# Designing an antibody Fv against a bacterial tetratricopeptide repeat protein

The target is a bacterial tetratricopeptide repeat protein: MTAMIQSFDWEGTLEVCNEMLRDDPDHLGALEMLAKAQWLGGHYKEVIHTTNHLLRLNPHEPGYRYTRGMAYLSMGQLRRSADDLRMAFAQSKNSAFRAQVSCALDAVELWLAEEPASVARYGELAGLGQNSGSMTSLRVH

The starting Fv, with its heavy and light chains each numbered sequentially: VH: QVQLVQSGAEVKKPGASVKVSCKASGYTFTDDSAHWVRQAPGQGLEYMGWINRGGDVTNYAQKFQGRVTMTRDTSISTVYMEVRRLRSDDTAVYYCATRYGPDFVWGQGTLVTVSS VL: DIVMTQSPSSLSASVGDRVTITCRASQNVDIYAHWYQHEPGKAPKLLIYAASNLAGGVTSRFSGSGSGTDFTLTISTLQPEDFATYYCLQDNKYPFTFGGGTKVDIK

None of these binders has been made or tested, so every structure and binding effect is a computed prediction.

1. Does changing light aspartate 91 to tryptophan sacrifice predicted binding strength? Yes, a great deal of it. In the starting design, our first reference, light Asp91 forms a salt bridge with the target's Arg79, along with a hydrogen bond involving the backbone. With tryptophan, the Fv has no reliably modelled position on the target. Trading a small acid for a large neutral ring removes the charge pairing and may also crowd the site. The aspartate stays.

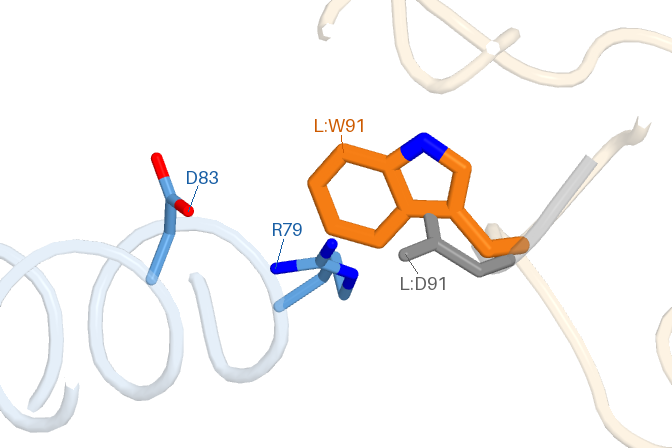
Light aspartate 91 (gray) to tryptophan (orange), laid onto the reference pose, with the target's Arg79 and Asp83 in blue. Only one of the repeated predictions is pictured each time, with dashes for its possible hydrogen bonds; only those that persist from model to model count as bonds in the text.

2. If light tyrosine 94 to isoleucine were adopted, would it be worth keeping for binding? No, predicted binding declines steeply. Light Tyr94 rests against the target's Leu112, while the variant yields no trustworthy complex. Isoleucine is hydrophobic too, but it is shorter and branched, so the reach or flat face of the ring may be what this spot needs. The reference is unchanged.

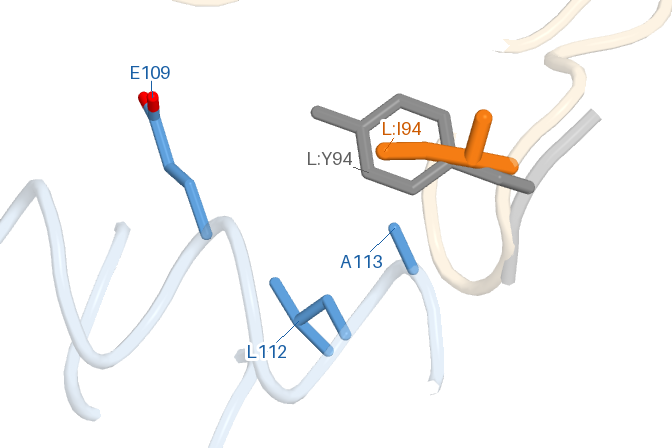
Light tyrosine 94 to isoleucine, with the target's Glu109, Leu112 and Ala113.

3. What would light aspartate 30 to glutamine do to complex formation? It is predicted to be strongly disfavoured. Light Asp30 makes a salt bridge with the target's Arg80, and the variant's placement is too uncertain to read contacts from. Glutamine can form hydrogen bonds but has no negative charge, which suggests that polarity alone is not enough beside these target arginines. The mutation is dropped.

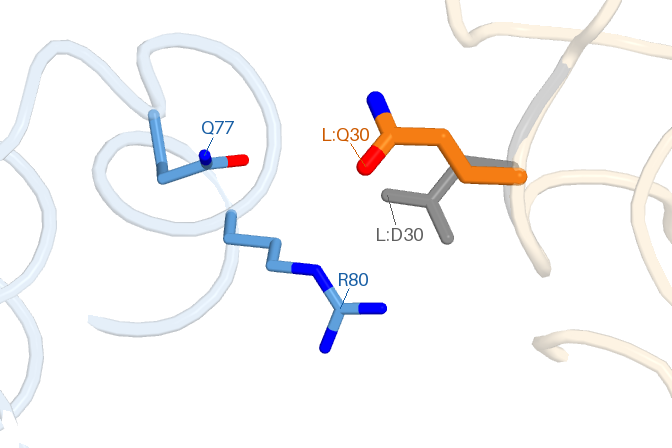
Light aspartate 30 to glutamine, laid onto the reference pose, with the target's Gln77 and Arg80.

4. In the computational model, does light asparagine 92 to leucine tighten or loosen the complex? It tightens it. Light Asn92 only grazes the target's Arg79 and Leu112, whereas leucine settles against Arg79. Arginine has a hydrocarbon stem beneath its charged tip, a plausible surface for leucine to lie on. Nearby, light Tyr32 gains a hydrogen bond to the target's Asp83 and gives up its packing on Arg80, so part of the benefit may be indirect. This variant becomes the reference.

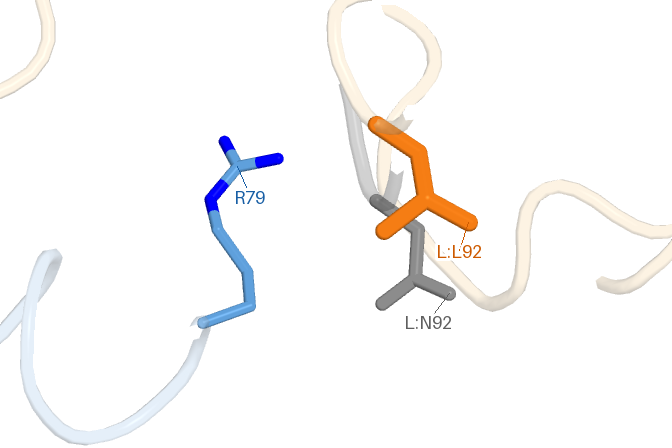
Light asparagine 92 to leucine, with the target's Arg79.

5. Is predicted binding strength sacrificed by heavy arginine 53 to glutamine? Yes, heavily. Heavy Arg53 forms a salt bridge with the target's Asp106 in the starting design, but in the present reference it only brushes Ser102 and Asp106. The glutamine variant has no dependable binding mode. Such slight contacts do not explain so large a loss, though a positive charge near Asp106 may help even without a close pairing. Arginine is retained.

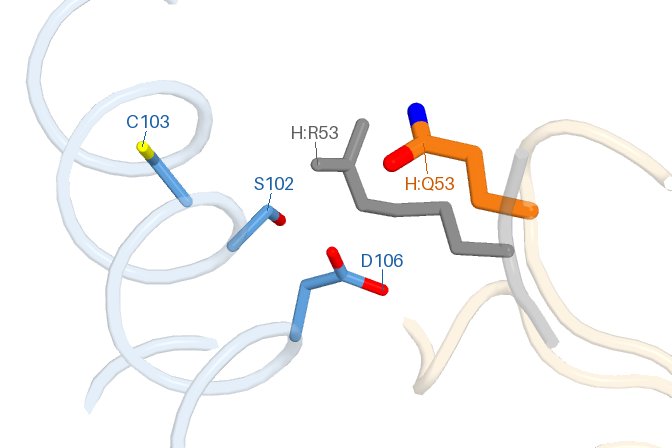
Heavy arginine 53 to glutamine, laid onto the reference pose, with the target's Ser102, Cys103 and Asp106.

6. Would heavy phenylalanine 29 to asparagine be worth keeping? Yes, predicted binding improves with it. Heavy Phe29 has no consistent contact with the target, while asparagine lies against the target's Phe89. Heavy Asn52 also gains a hydrogen bond to the target's Asp106, and heavy Arg53 packs against that same residue, although heavy Asp32 loses its salt bridge with the target's Arg86. Phenylalanine here usually points inward and supports the first heavy-chain binding loop, so replacing it may let the loop settle differently. The mutation joins light Leu92 in the new reference.

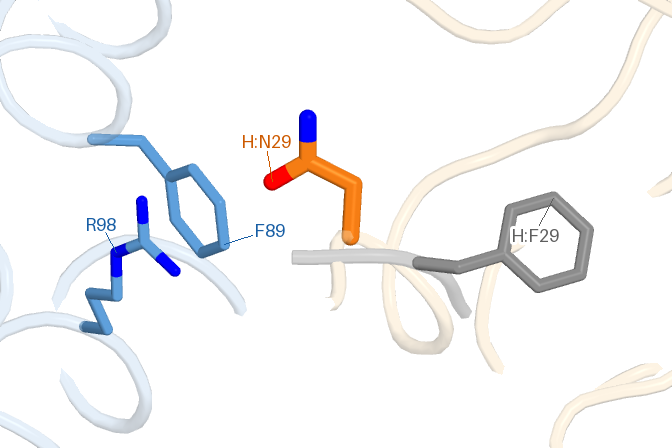
Heavy phenylalanine 29 to asparagine, with the target's Phe89 and Arg98.

7. How would complex formation respond to heavy tryptophan 50 to histidine together with light leucine 92 to glutamate? It is predicted to be strongly disfavoured. Heavy Trp50 covers the target's Glu109 and Ala113, and light Leu92 now touches the target's Arg79 only lightly. The double variant gives no credible arrangement on the target. Histidine offers less packing surface, and glutamate adds a charge next to the already acidic light Asp91. Either could be responsible, and both are discarded.

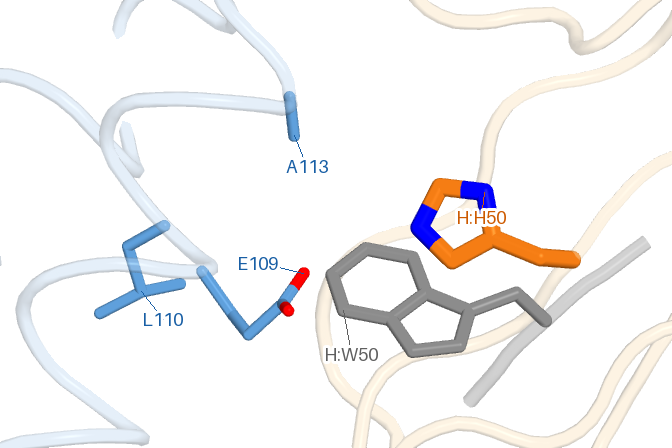
Heavy tryptophan 50 to histidine, with the target's Glu109, Leu110 and Ala113.

8. Does light leucine 92 to phenylalanine tighten or loosen the modelled complex? It loosens it considerably. The ring packs on the target's Arg79 more fully than leucine does, but the Fv shifts. Light Asp30 gains a salt bridge and light Tyr32 a packing contact with the target's Arg80, and light Tyr94 gains a hydrogen bond to its Glu109. Meanwhile, heavy Ser33 and Asn52 lose their hydrogen bonds to the target's Glu109 and Asp106, respectively. The larger ring may improve the local contact at the expense of the overall fit. Leucine stays.

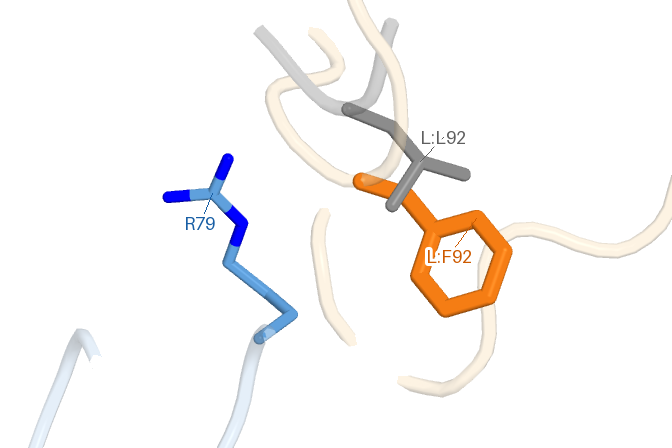
Light leucine 92 to phenylalanine, with the target's Arg79.

9. Does combining heavy valine 57 to threonine with light leucine 92 to asparagine sacrifice predicted strength? Yes, the loss is large. In the reference, heavy Val57 sits against the target's Leu110 and Glu115, and light Leu92 skims its Arg79. The model cannot place the variant with confidence. Both mutations put a polar group where there was hydrocarbon, but this trial cannot divide the blame between them. The reference stands.

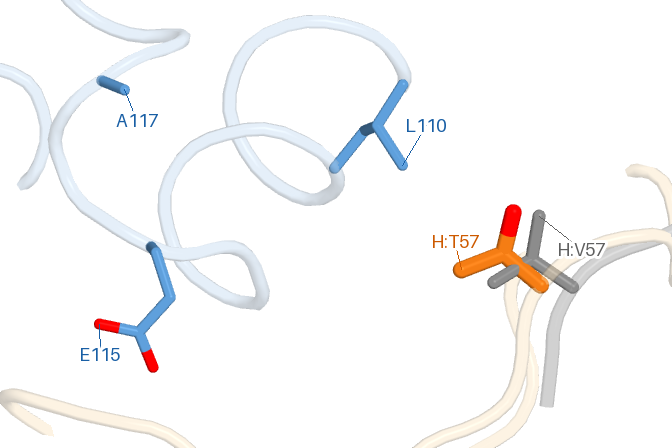
Heavy valine 57 to threonine, with the target's Leu110, Glu115 and Ala117.

10. If heavy aspartate 56 to glutamate and heavy glycine 101 to glutamine were adopted, would they be worth keeping? No, predicted binding declines. Heavy Asp56 has a salt bridge with the target's Arg121, while glutamate finds no lasting partner. Heavy Gly101 grazes the target's Arg86, Met87 and Ala90, and glutamine merely grazes Asp83, Arg86 and Met87. The Fv moves, gaining salt bridges from heavy Asp32, heavy Arg53 and light Asp30 to the target's Arg86, Asp106 and Arg80, respectively. It loses the hydrogen bonds from heavy Ser33 and Asn52, and the packing of heavy Arg53 on the target's Ser102. Extra salt bridges evidently do not guarantee a better prediction. Neither mutation is tested alone, and neither is kept.

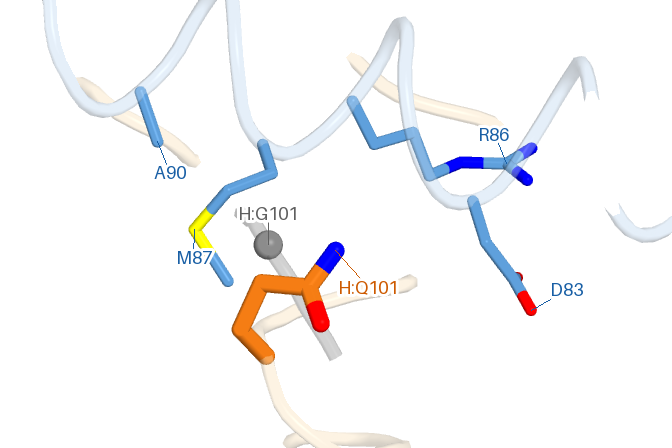
Heavy glycine 101 to glutamine, with the target's Asp83, Arg86, Met87 and Ala90.

11. What effect would you expect from light tyrosine 32 to aspartate on complex formation? The prediction is that it is strongly disfavoured. Light Tyr32 both packs on the target's Arg79 and hydrogen bonds to its Asp83, and the variant has no convincing bound structure. An acid might seem to suit the arginines here, but aspartate lacks the ring and would probably repel Asp83. Tyrosine remains.

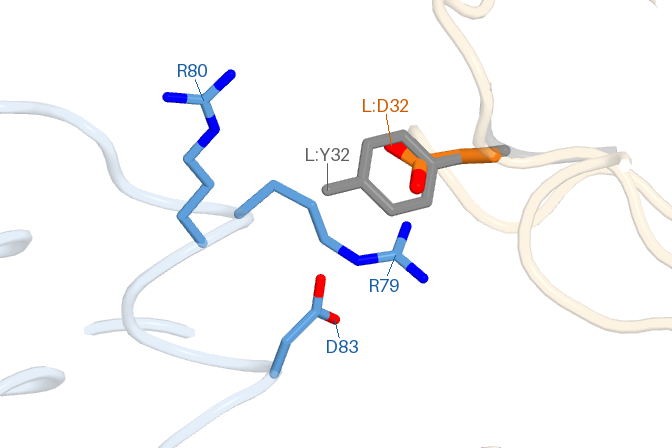
Light tyrosine 32 to aspartate, laid onto the reference pose, with the target's Arg79, Arg80 and Asp83.

12. In the model, do heavy aspartate 32 to phenylalanine and heavy valine 57 to threonine together tighten or loosen the complex? They tighten it. Heavy Asp32 makes only glancing contact with the target's Phe89 and Leu105, and phenylalanine has no regular target contact at all. Heavy Thr57, similar in shape to valine, keeps the packing on the target's Leu110 and Glu115. The hydrogen bonds from heavy Ser33 and Asn52 disappear, so the contacts do not explain the gain, and losing those bonds need not be harmful. Neither mutation can be credited alone, and both enter the reference.

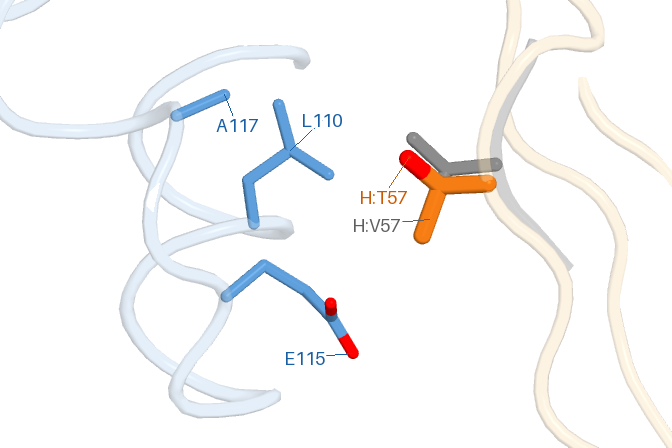
Heavy valine 57 to threonine, with the target's Leu110, Glu115 and Ala117.

13. Does returning light leucine 92 to asparagine, this time by itself, sacrifice predicted strength? Yes, it does. Both side chains make only marginal contact with the target's Arg79, and heavy Thr30 even gains packing against the target's Ala99, so the contacts offer little explanation. Still, the result agrees with trial 4 and suggests that this mutation contributed to the loss in trial 9. Leucine is kept.

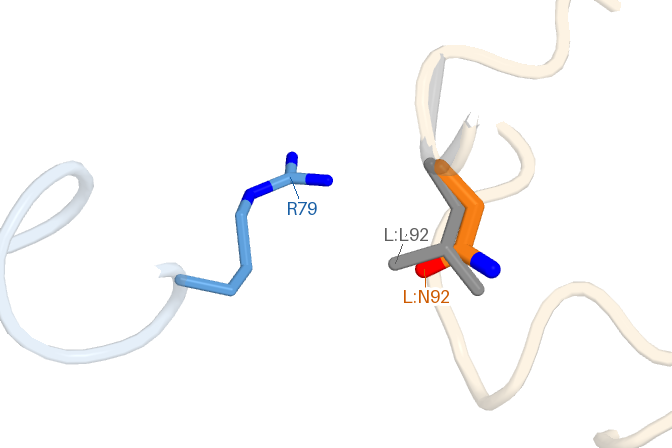
Light leucine 92 to asparagine, with the target's Arg79.

14. Would heavy aspartate 56 to serine be worth keeping for binding? Not especially; predicted binding barely changes. In this reference heavy Asp56 no longer pairs with the target's Arg121, and neither it nor serine holds any contact with the target. That is probably why the charge is dispensable here. The reference keeps its aspartate.

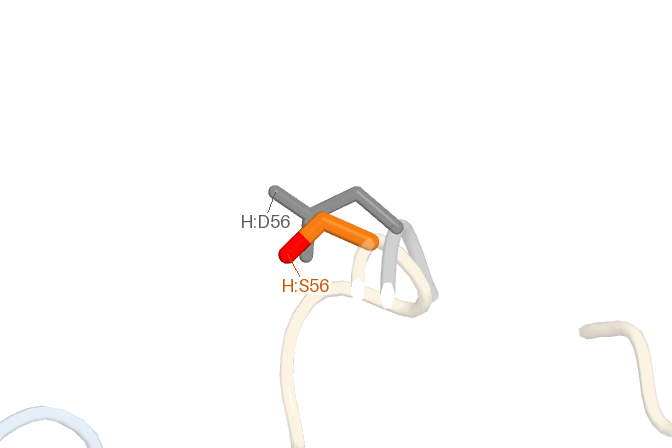
Heavy aspartate 56 to serine, with no target residue close enough to be drawn.

The best design is the one from trial 12, carrying light Leu92 and heavy Asn29, Phe32 and Thr57. It is predicted to bind far better than the starting design, and its interface is modelled with confidence.

Its sequence is: VH: QVQLVQSGAEVKKPGASVKVSCKASGYTNTDFSAHWVRQAPGQGLEYMGWINRGGDTTNYAQKFQGRVTMTRDTSISTVYMEVRRLRSDDTAVYYCATRYGPDFVWGQGTLVTVSS VL: DIVMTQSPSSLSASVGDRVTITCRASQNVDIYAHWYQHEPGKAPKLLIYAASNLAGGVTSRFSGSGSGTDFTLTISTLQPEDFATYYCLQDLKYPFTFGGGTKVDIK

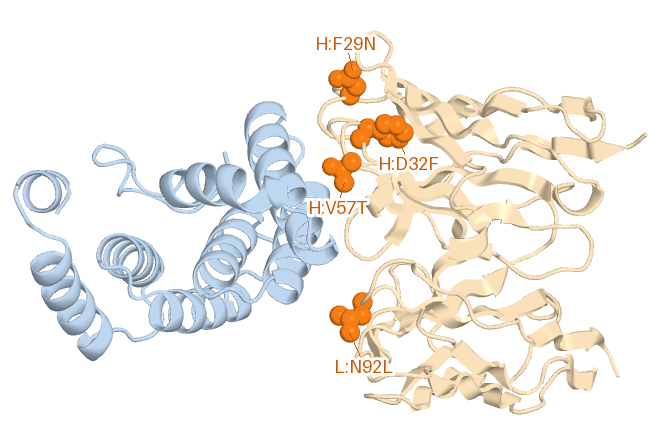
The whole final complex, with the target pale blue, the binder pale orange and the side chains that differ from the start as orange spheres.

So what does this target want? On its mostly helical site, the predictions favour an acid at light 91 to pair with the target's Arg79, and a tyrosine at light 32 to pack on Arg79 and hydrogen bond to Asp83. They also favour keeping the acid at light 30 and placing a medium-sized hydrophobic side chain at light 92, where leucine beats both asparagine and phenylalanine.

Elsewhere, they favour aromatic rings at light 94 and heavy 50 against the target's Ala113, though heavy 50 is never changed alone. Arginine is preferred at heavy 53, by the target's Ser102 and Asp106, and a small branched side chain fits heavy 57, against its Leu110 and Glu115. Asparagine is favoured over phenylalanine at heavy 29, and heavy Phe32 is supported only together with heavy Thr57. Three untested residues also carry the modelled interface. Heavy Tyr100 packs on the target's Phe89 and Ala90 and hydrogen bonds to its Arg98, heavy Pro102 meets its Met87, and heavy Arg99 lies against its Arg86 despite the like charges.

The predictions argue against neutralizing light 30, light 91 or heavy 53, giving up the tyrosine rings at light 32 and 94, or putting a bulky ring at light 92. They also warn against judging a mutation by its new contacts alone, since the variants that gain salt bridges while shifting the whole Fv fare worse.